Interviewer: What surface does this nanobody cover?

Designer: A face of beta strands and an adjoining loop on a histidine kinase domain-containing protein from the Terrabacteria group, where small and nonpolar side chains lie among charged ones. All structures and binding effects here are computed, and none has been checked by experiment.

Interviewer: The target sequence is: MEPTLFRIIQEAMNNARKHARAKNVEVAVAFQPHAVSAIVRDDGVGFDVAAAEGRLDSGRHLGMISMRERAELEKGRLEIRSQIGKGTEVRVSFEH

The starting nanobody is: EVQLVESGGGLVQAGGSLRLSCVASGITFDGFLNAWYRQPPGNERDWVATIHWDRTSYADSVKGRFTVSRDNAKNTLYLQMNSLEPEDTATYYCWDFTDRIWGQGTLVTVSS

Computed backbone of the complex, before any changes:
Amino acid sequence: MEPTLFRIIQEAMNNARKHARAKNVEVAVAFQPHAVSAIVRDDGVGFDVAAAEGRLDSGRHLGMISMRERAELEKGRLEIRSQIGKGTEVRVSFEH
Amino acid sequence: EVQLVESGGGLVQAGGSLRLSCVASGITFDGFLNAWYRQPPGNERDWVATIHWDRTSYADSVKGRFTVSRDNAKNTLYLQMNSLEPEDTATYYCWDFTDRIWGQGTLVTVSS
Repeated sequence: MEPTLFRIIQEAMNNARKHARAKNVEVAVAFQPHAVSAIVRDDGVGFDVAAAEGRLDSGRHLGMISMRERAELEKGRLEIRSQIGKGTEVRVSFEH
Repeated sequence: EVQLVESGGGLVQAGGSLRLSCVASGITFDGFLNAWYRQPPGNERDWVATIHWDRTSYADSVKGRFTVSRDNAKNTLYLQMNSLEPEDTATYYCWDFTDRIWGQGTLVTVSS
């Protein structure tokens, strides 16, 4: 298992618990010959990603930075999709 | 109802070409991870090609002959298959990782 992928999944699950107040969190992993990919999806409150990226002092902004930095250090790609009332989805892939 | 519907299969001579389409309904292809798999007669389902975000990857057996693409605005995944060989005979399946669903398949038969 990729250690960086595991840490990103942990952070996404932590965000679902702490910030989104999600009742359910789904984690899915796809292993492909040239890549490993994951989705962490929750049914929490959601948030406006653009607005959160503009707020340097929010805990949610710092969590997003941490996940993006972990992905970038290993040449991975990460996307966060969220909408108020619709939950949050973190998507990440690492090629190898 | 959420479903993927493949089309474009058929009988083709070796050396020929086919373009497969997979149309999503009930979901939107959102640019993450989609793939083509195939199941040759009497065998297990094998990976063929993947598109994730803007990158593509291919099984060694099809590299250089097959091209996967996706048009998110049309909710459609494509597989262009050139220089077909009898060993490419299979039922081809579309796959969406985000919602973890498979299409029903489209049969491609390549004759000598």

Numbering runs sequentially along each chain, with no antibody scheme. Each round is compared with the parent, the best design so far. What does D99E in CDR3 do?

Designer: Predicted binding is essentially unchanged, so the parent stays. Asp99 hardly reaches target Arg41, while the longer glutamate forms a salt bridge with it. The cost of shedding water may offset that attraction.

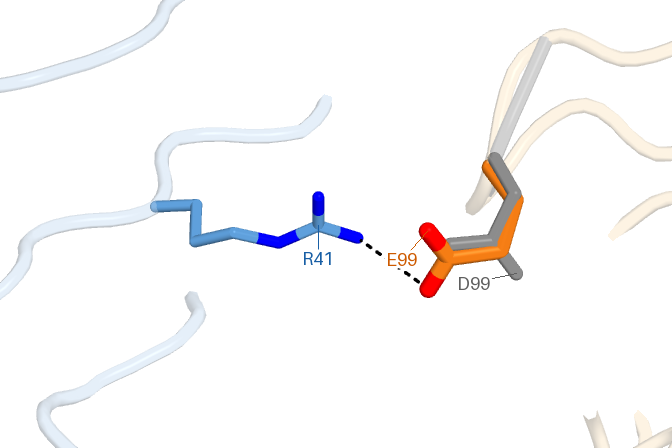
D99E beside target Arg41, with the old side chain gray, the new one orange and the target blue. Throughout, dashed lines are the polar contacts of just the one model drawn; some don't hold up in repeat predictions, and the text doesn't count them.

Interviewer: What about F32S, Y58N and T98S, one in each CDR?

Designer: They are predicted to weaken binding greatly, leaving no reliable bound model. In the parent, Phe32 rests against target Ile39 and Arg91, and Thr98 also meets Ile39, while Tyr58 only grazes target His34. The serines may remove useful nonpolar surface, though no single mutation can be blamed.

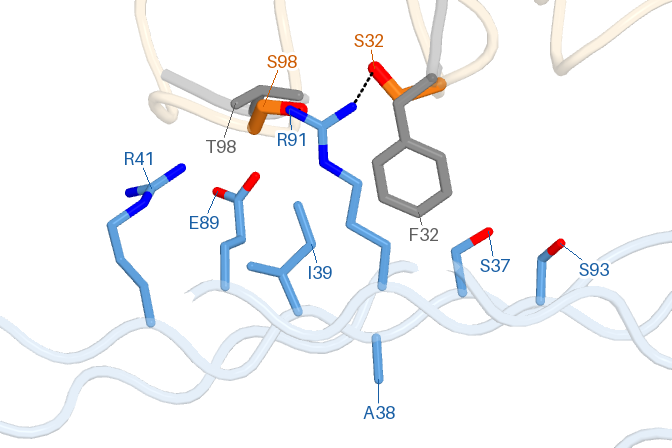
T98S and F32S with target Ile39, Arg41 and Arg91.

Interviewer: And T50Y and D54E in CDR2, with F97Q in CDR3?

Designer: Again, binding is predicted to weaken sharply. Thr50 hydrogen-bonds to target Gln32, Asp54 pairs with target Arg77, and Phe97 covers the target's Ala28 to Ala30 and Ser37 to Ile39. Polar glutamine probably suits that largely nonpolar patch poorly, but the variant cannot be placed with confidence.

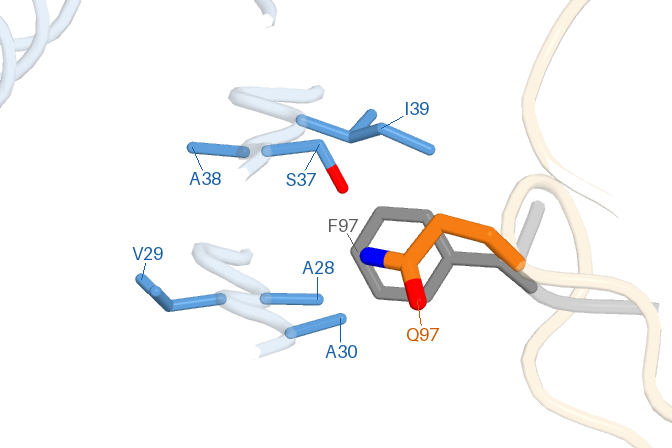
F97Q over target Ala28, Ala30 and Ile39.

Interviewer: How do L33N, W53N and T98Y fare, across the three CDRs?

Designer: The prediction is much weaker binding, with no dependable docking position. Leu33 has little contact, but Trp53 lies across target Arg77 and Arg91 to Ser93. Losing that ring, or crowding target Ile39 with tyrosine, could contribute.

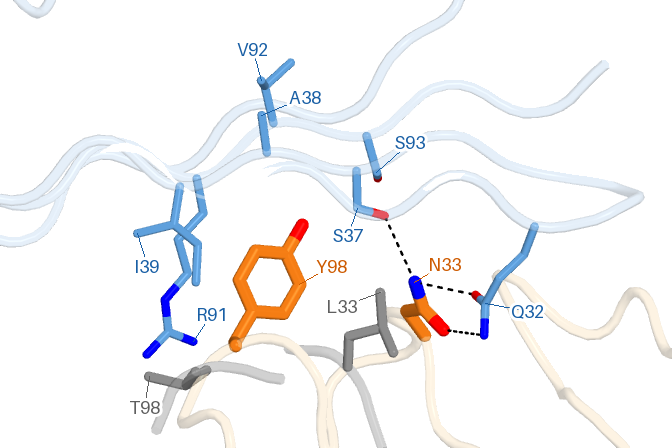
T98Y and L33N near target Gln32, Ser37 and Ile39.

Interviewer: What does W53F do alone?

Designer: It is predicted to weaken binding. Phenylalanine touches target Arg77, Glu79 and Ser93, but lacks tryptophan's hydrogen bond to Glu79 and its reach to Arg91 and Val92. Binder Thr98 also leaves target Ile39. In this parent, the smaller ring seems to cover too little.

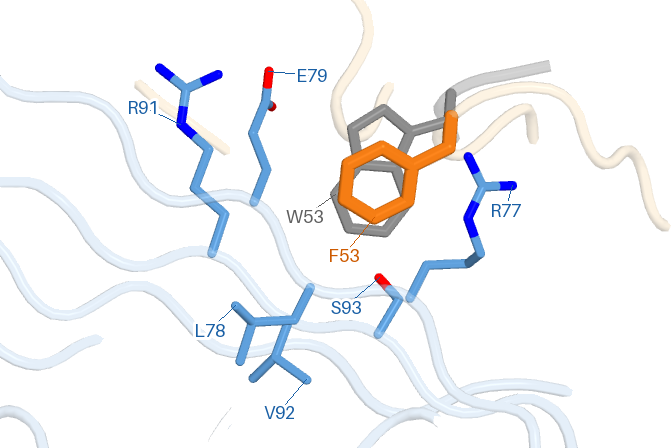
W53F among target Arg77, Glu79, Arg91 and Ser93.

Interviewer: And R55N, further along CDR2?

Designer: Expected binding stays level. A hydrogen bond replaces the salt bridge to target Glu95, and a positive charge near target Arg77 disappears. Lost attraction and relieved repulsion may cancel. The starting design remains the parent.

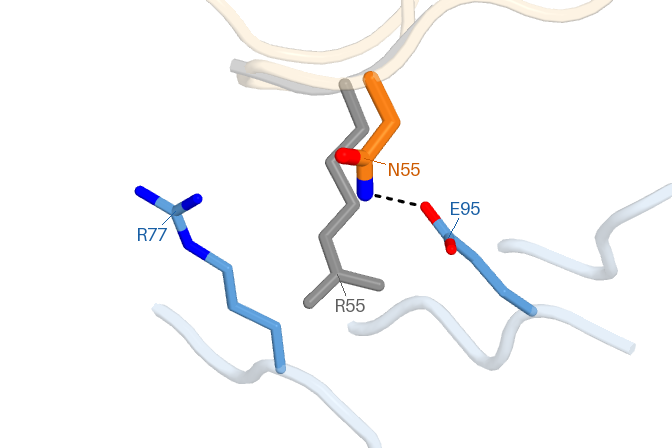
R55N with target Arg77 and Glu95.

Interviewer: What about S57Q in the same loop?

Designer: This mutation is predicted to strengthen binding, and it is carried forward. Serine only brushes target His34. Glutamine lies against it and hydrogen-bonds to its backbone, so the extra length apparently brings a polar group within reach of the target's loop.

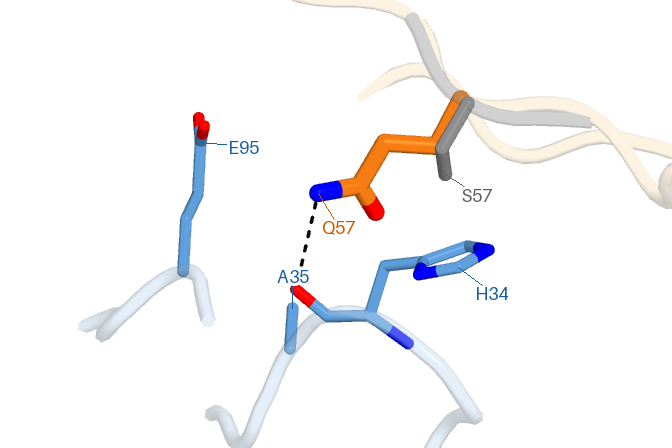
S57Q near target His34, Ala35 and Glu95.

Interviewer: What follows from L33F in CDR1, with F97Y and R100V in CDR3?

Designer: A large predicted weakening, so the set is dropped. It enlarges the barely engaged Leu33, puts a hydroxyl on the ring covering the nonpolar patch, and shortens Arg100, which touches target Ala28. Without a trustworthy model of the new contacts, the cause is unresolved.

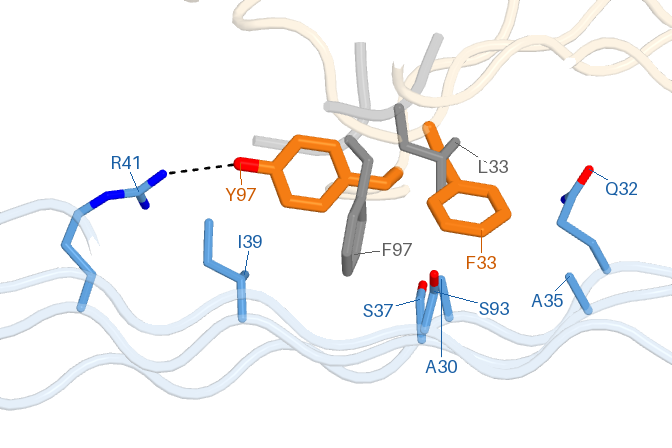
F97Y and L33F with target Ala30, Gln32, Ser37 and Ile39.

Interviewer: And L33Y, R55Y and R100L?

Designer: These too are predicted to weaken binding severely, and the bound arrangement is uncertain. Tyrosine cannot reproduce Arg55's salt bridge to target Glu95, but asparagine is tolerated there, so charge loss alone seems insufficient. Added bulk, or replacing Arg100 beside target Ala28, may matter.

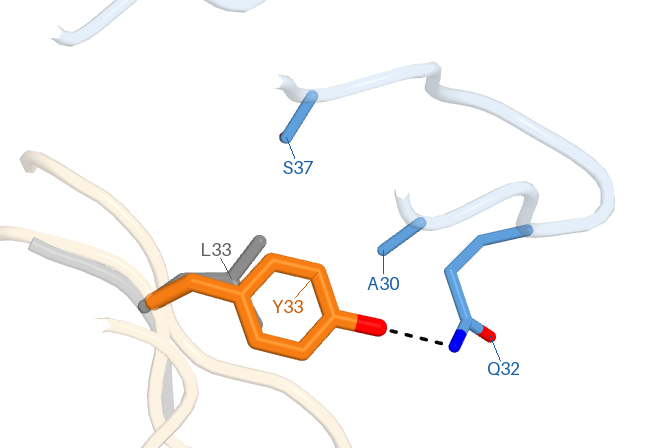
L33Y beside target Ala30, Gln32 and Ser37.

Interviewer: How about W53F and Y58H in CDR2, with T98P in CDR3?

Designer: Together they are predicted to strengthen binding, giving a new parent. Pro98 rests on target Ile39, whereas Thr98 makes a backbone hydrogen bond to target Arg41. Phe53 now keeps tryptophan's packing partners, and His58 has no lasting contact. Binder Phe32 gains target Ser37 and Val92, although hydrogen bonds to target His34, Glu79 and Glu95 are lost. Since W53F alone is unfavorable in the earlier parent, its effect probably depends on its neighbors, perhaps on proline stiffening CDR3.

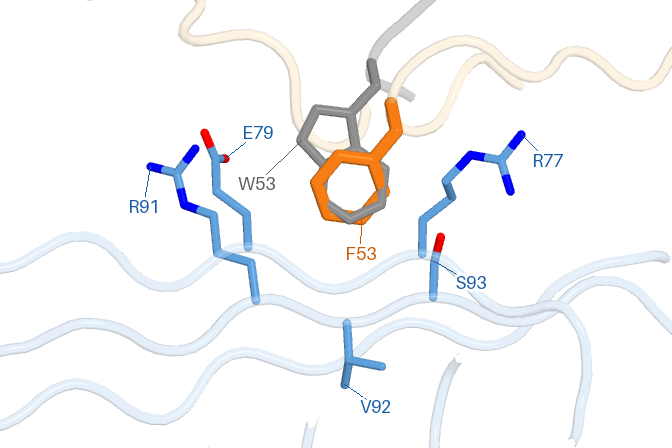
W53F against target Arg77, Glu79 and Arg91 to Ser93.

Interviewer: What do R55L, F97M and P98S do?

Designer: Predicted binding weakens greatly, and the parent stands. Leu55 gives up the salt bridge to target Glu95 and a hydrogen bond to the backbone of target Lys75. Ser98 trades packing against target Ile39 for a backbone hydrogen bond to Arg41. Met97 actually touches more target residues than Phe97 here, so the loss of rigid rings may matter more than reach.

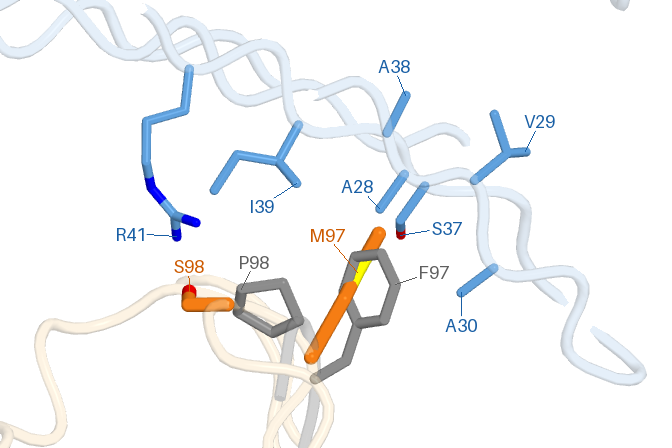
F97M and P98S over target Ala28, Ala30, Ile39 and Arg41.

Interviewer: And N34E, H52L and D99E, one per CDR?

Designer: This round is predicted to strengthen binding, and all three are kept. Leu52 lies against target Ser93 and Glu95, giving up histidine's hydrogen bond to Ser93, and Glu99 forms a salt bridge with target Arg41. Binder position 34 has no steady contact before or after. Binder Trp95 and Phe97 cover more of the nonpolar patch, while Phe53 loses some packing. CDR3 may sit better, but the credit belongs to the set.

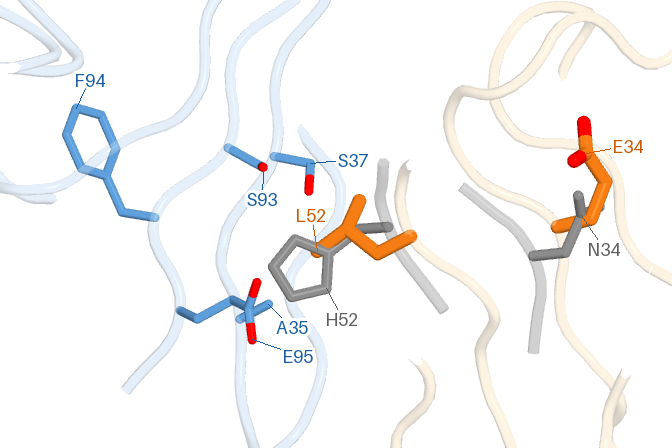
H52L and N34E with target Ala35, Ser37, Ser93 and Glu95.

Interviewer: What if L33Y accompanies the reversals F53W and Q57S?

Designer: Binding is predicted to weaken, so none is kept. Tyr33 gains packing and a hydrogen bond at target Gln32, and Trp53 bonds to target Ser93. Ser57, however, loses glutamine's hydrogen bonds to target His34 and Glu95. That loss may outweigh the gains, consistent with S57Q alone.

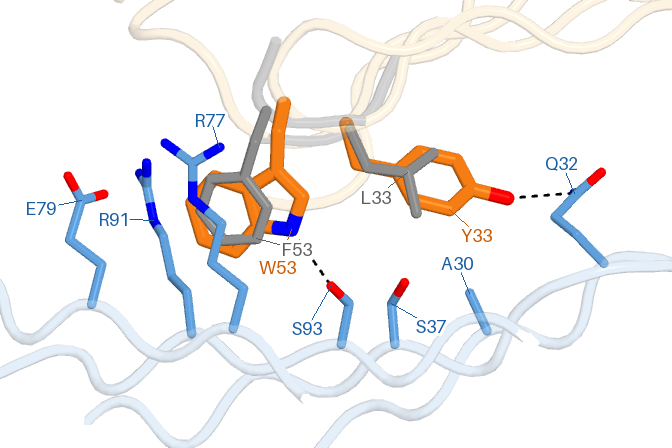
F53W and L33Y with target Gln32, Arg77, Glu79 and Ser93.

Interviewer: What about F97M by itself?

Designer: It is predicted to weaken binding. Methionine keeps most of the patch, losing only target Ser37. A flexible chain probably fits these small side chains less well than a flat ring does.

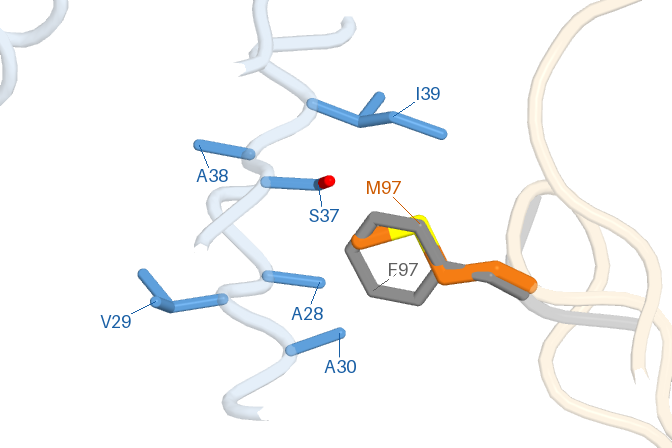
F97M over target Ala28, Ala30, Ser37 and Ile39.

Interviewer: And F97Y?

Designer: That is predicted to weaken binding drastically, so Phe97 stays. Tyrosine makes hydrogen bonds to the target backbone at Ala28, Ala30, Ser37 and Ile39, while binder Trp95 loses target Ala30. Strand backbones usually have hydrogen-bond partners already, so burying a hydroxyl there may cost more than it returns.

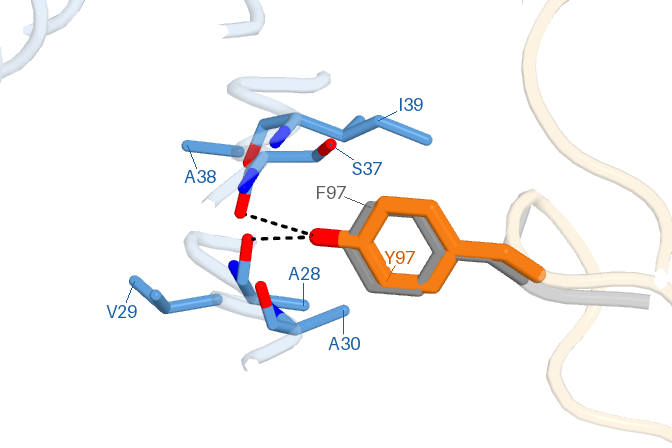
F97Y against target Ala28, Ala30, Ser37 and Ile39.

Interviewer: What does F32Y do in CDR1?

Designer: It leaves predicted binding about the same and is not adopted. Phe32 contacts target Ser37, Ala38, Arg91 and Val92. Tyrosine instead rests on the target's Ile39 and Arg91, hydrogen-bonding to Ser93 and the backbones of Ala38 and Val92. Those bonds may just repay the hydroxyl's burial.

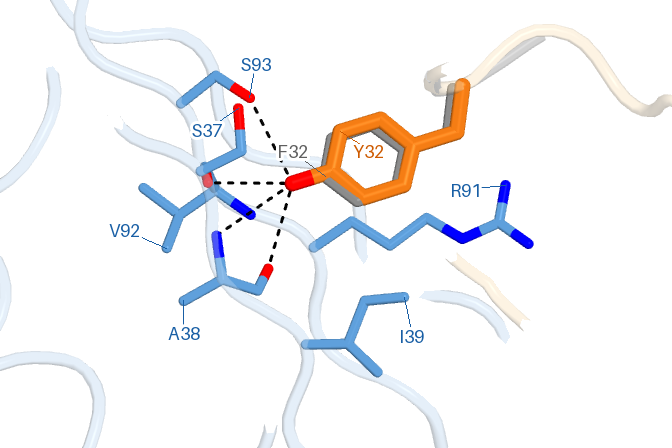
F32Y among target Ala38, Ile39, Arg91, Val92 and Ser93.

Interviewer: Which design comes out best overall?

Designer: The one carrying N34E, H52L, W53F, S57Q, Y58H, T98P and D99E. It is predicted to bind far more strongly than the start, with moderate confidence in the modeled interface.

Its sequence is: EVQLVESGGGLVQAGGSLRLSCVASGITFDGFLEAWYRQPPGNERDWVATILFDRTQHADSVKGRFTVSRDNAKNTLYLQMNSLEPEDTATYYCWDFPERIWGQGTLVTVSS

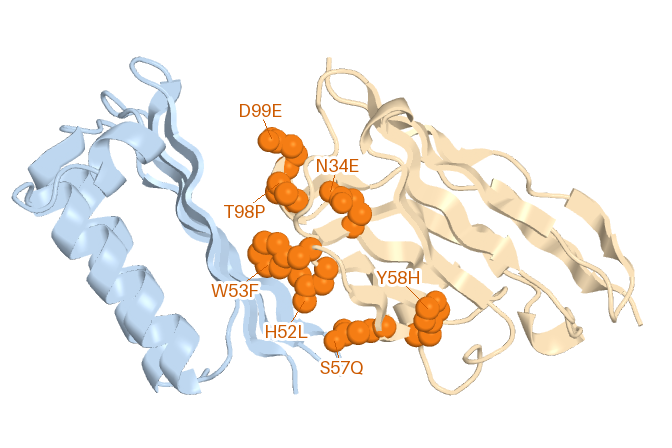
The final complex, with the target pale blue, the binder pale orange and the changed side chains as orange spheres.

Interviewer: So what does this target want from a binder?

Designer: The predictions most clearly favor phenylalanine at binder position 97, over target Ala28, Ala30 and Ile39, and glutamine at 57, long enough to hydrogen-bond to target His34. Position 32 accepts phenylalanine or tyrosine beside target Arg91. Leu52, Phe53 and Pro98 are favored only within combinations.

Around them, binder Asp30, Asp54 and Glu99 pair with target arginines, and binder Arg55 and Arg100 with target glutamates, though single changes at 55 and 99 make little difference. Binder Tyr37, Trp47 and Thr50 meet target Gln32 to His34, but their contributions are never isolated.

The predictions argue against methionine or tyrosine at 97, against shortening 57 to serine, and against assuming that an extra hydrogen bond or salt bridge must help.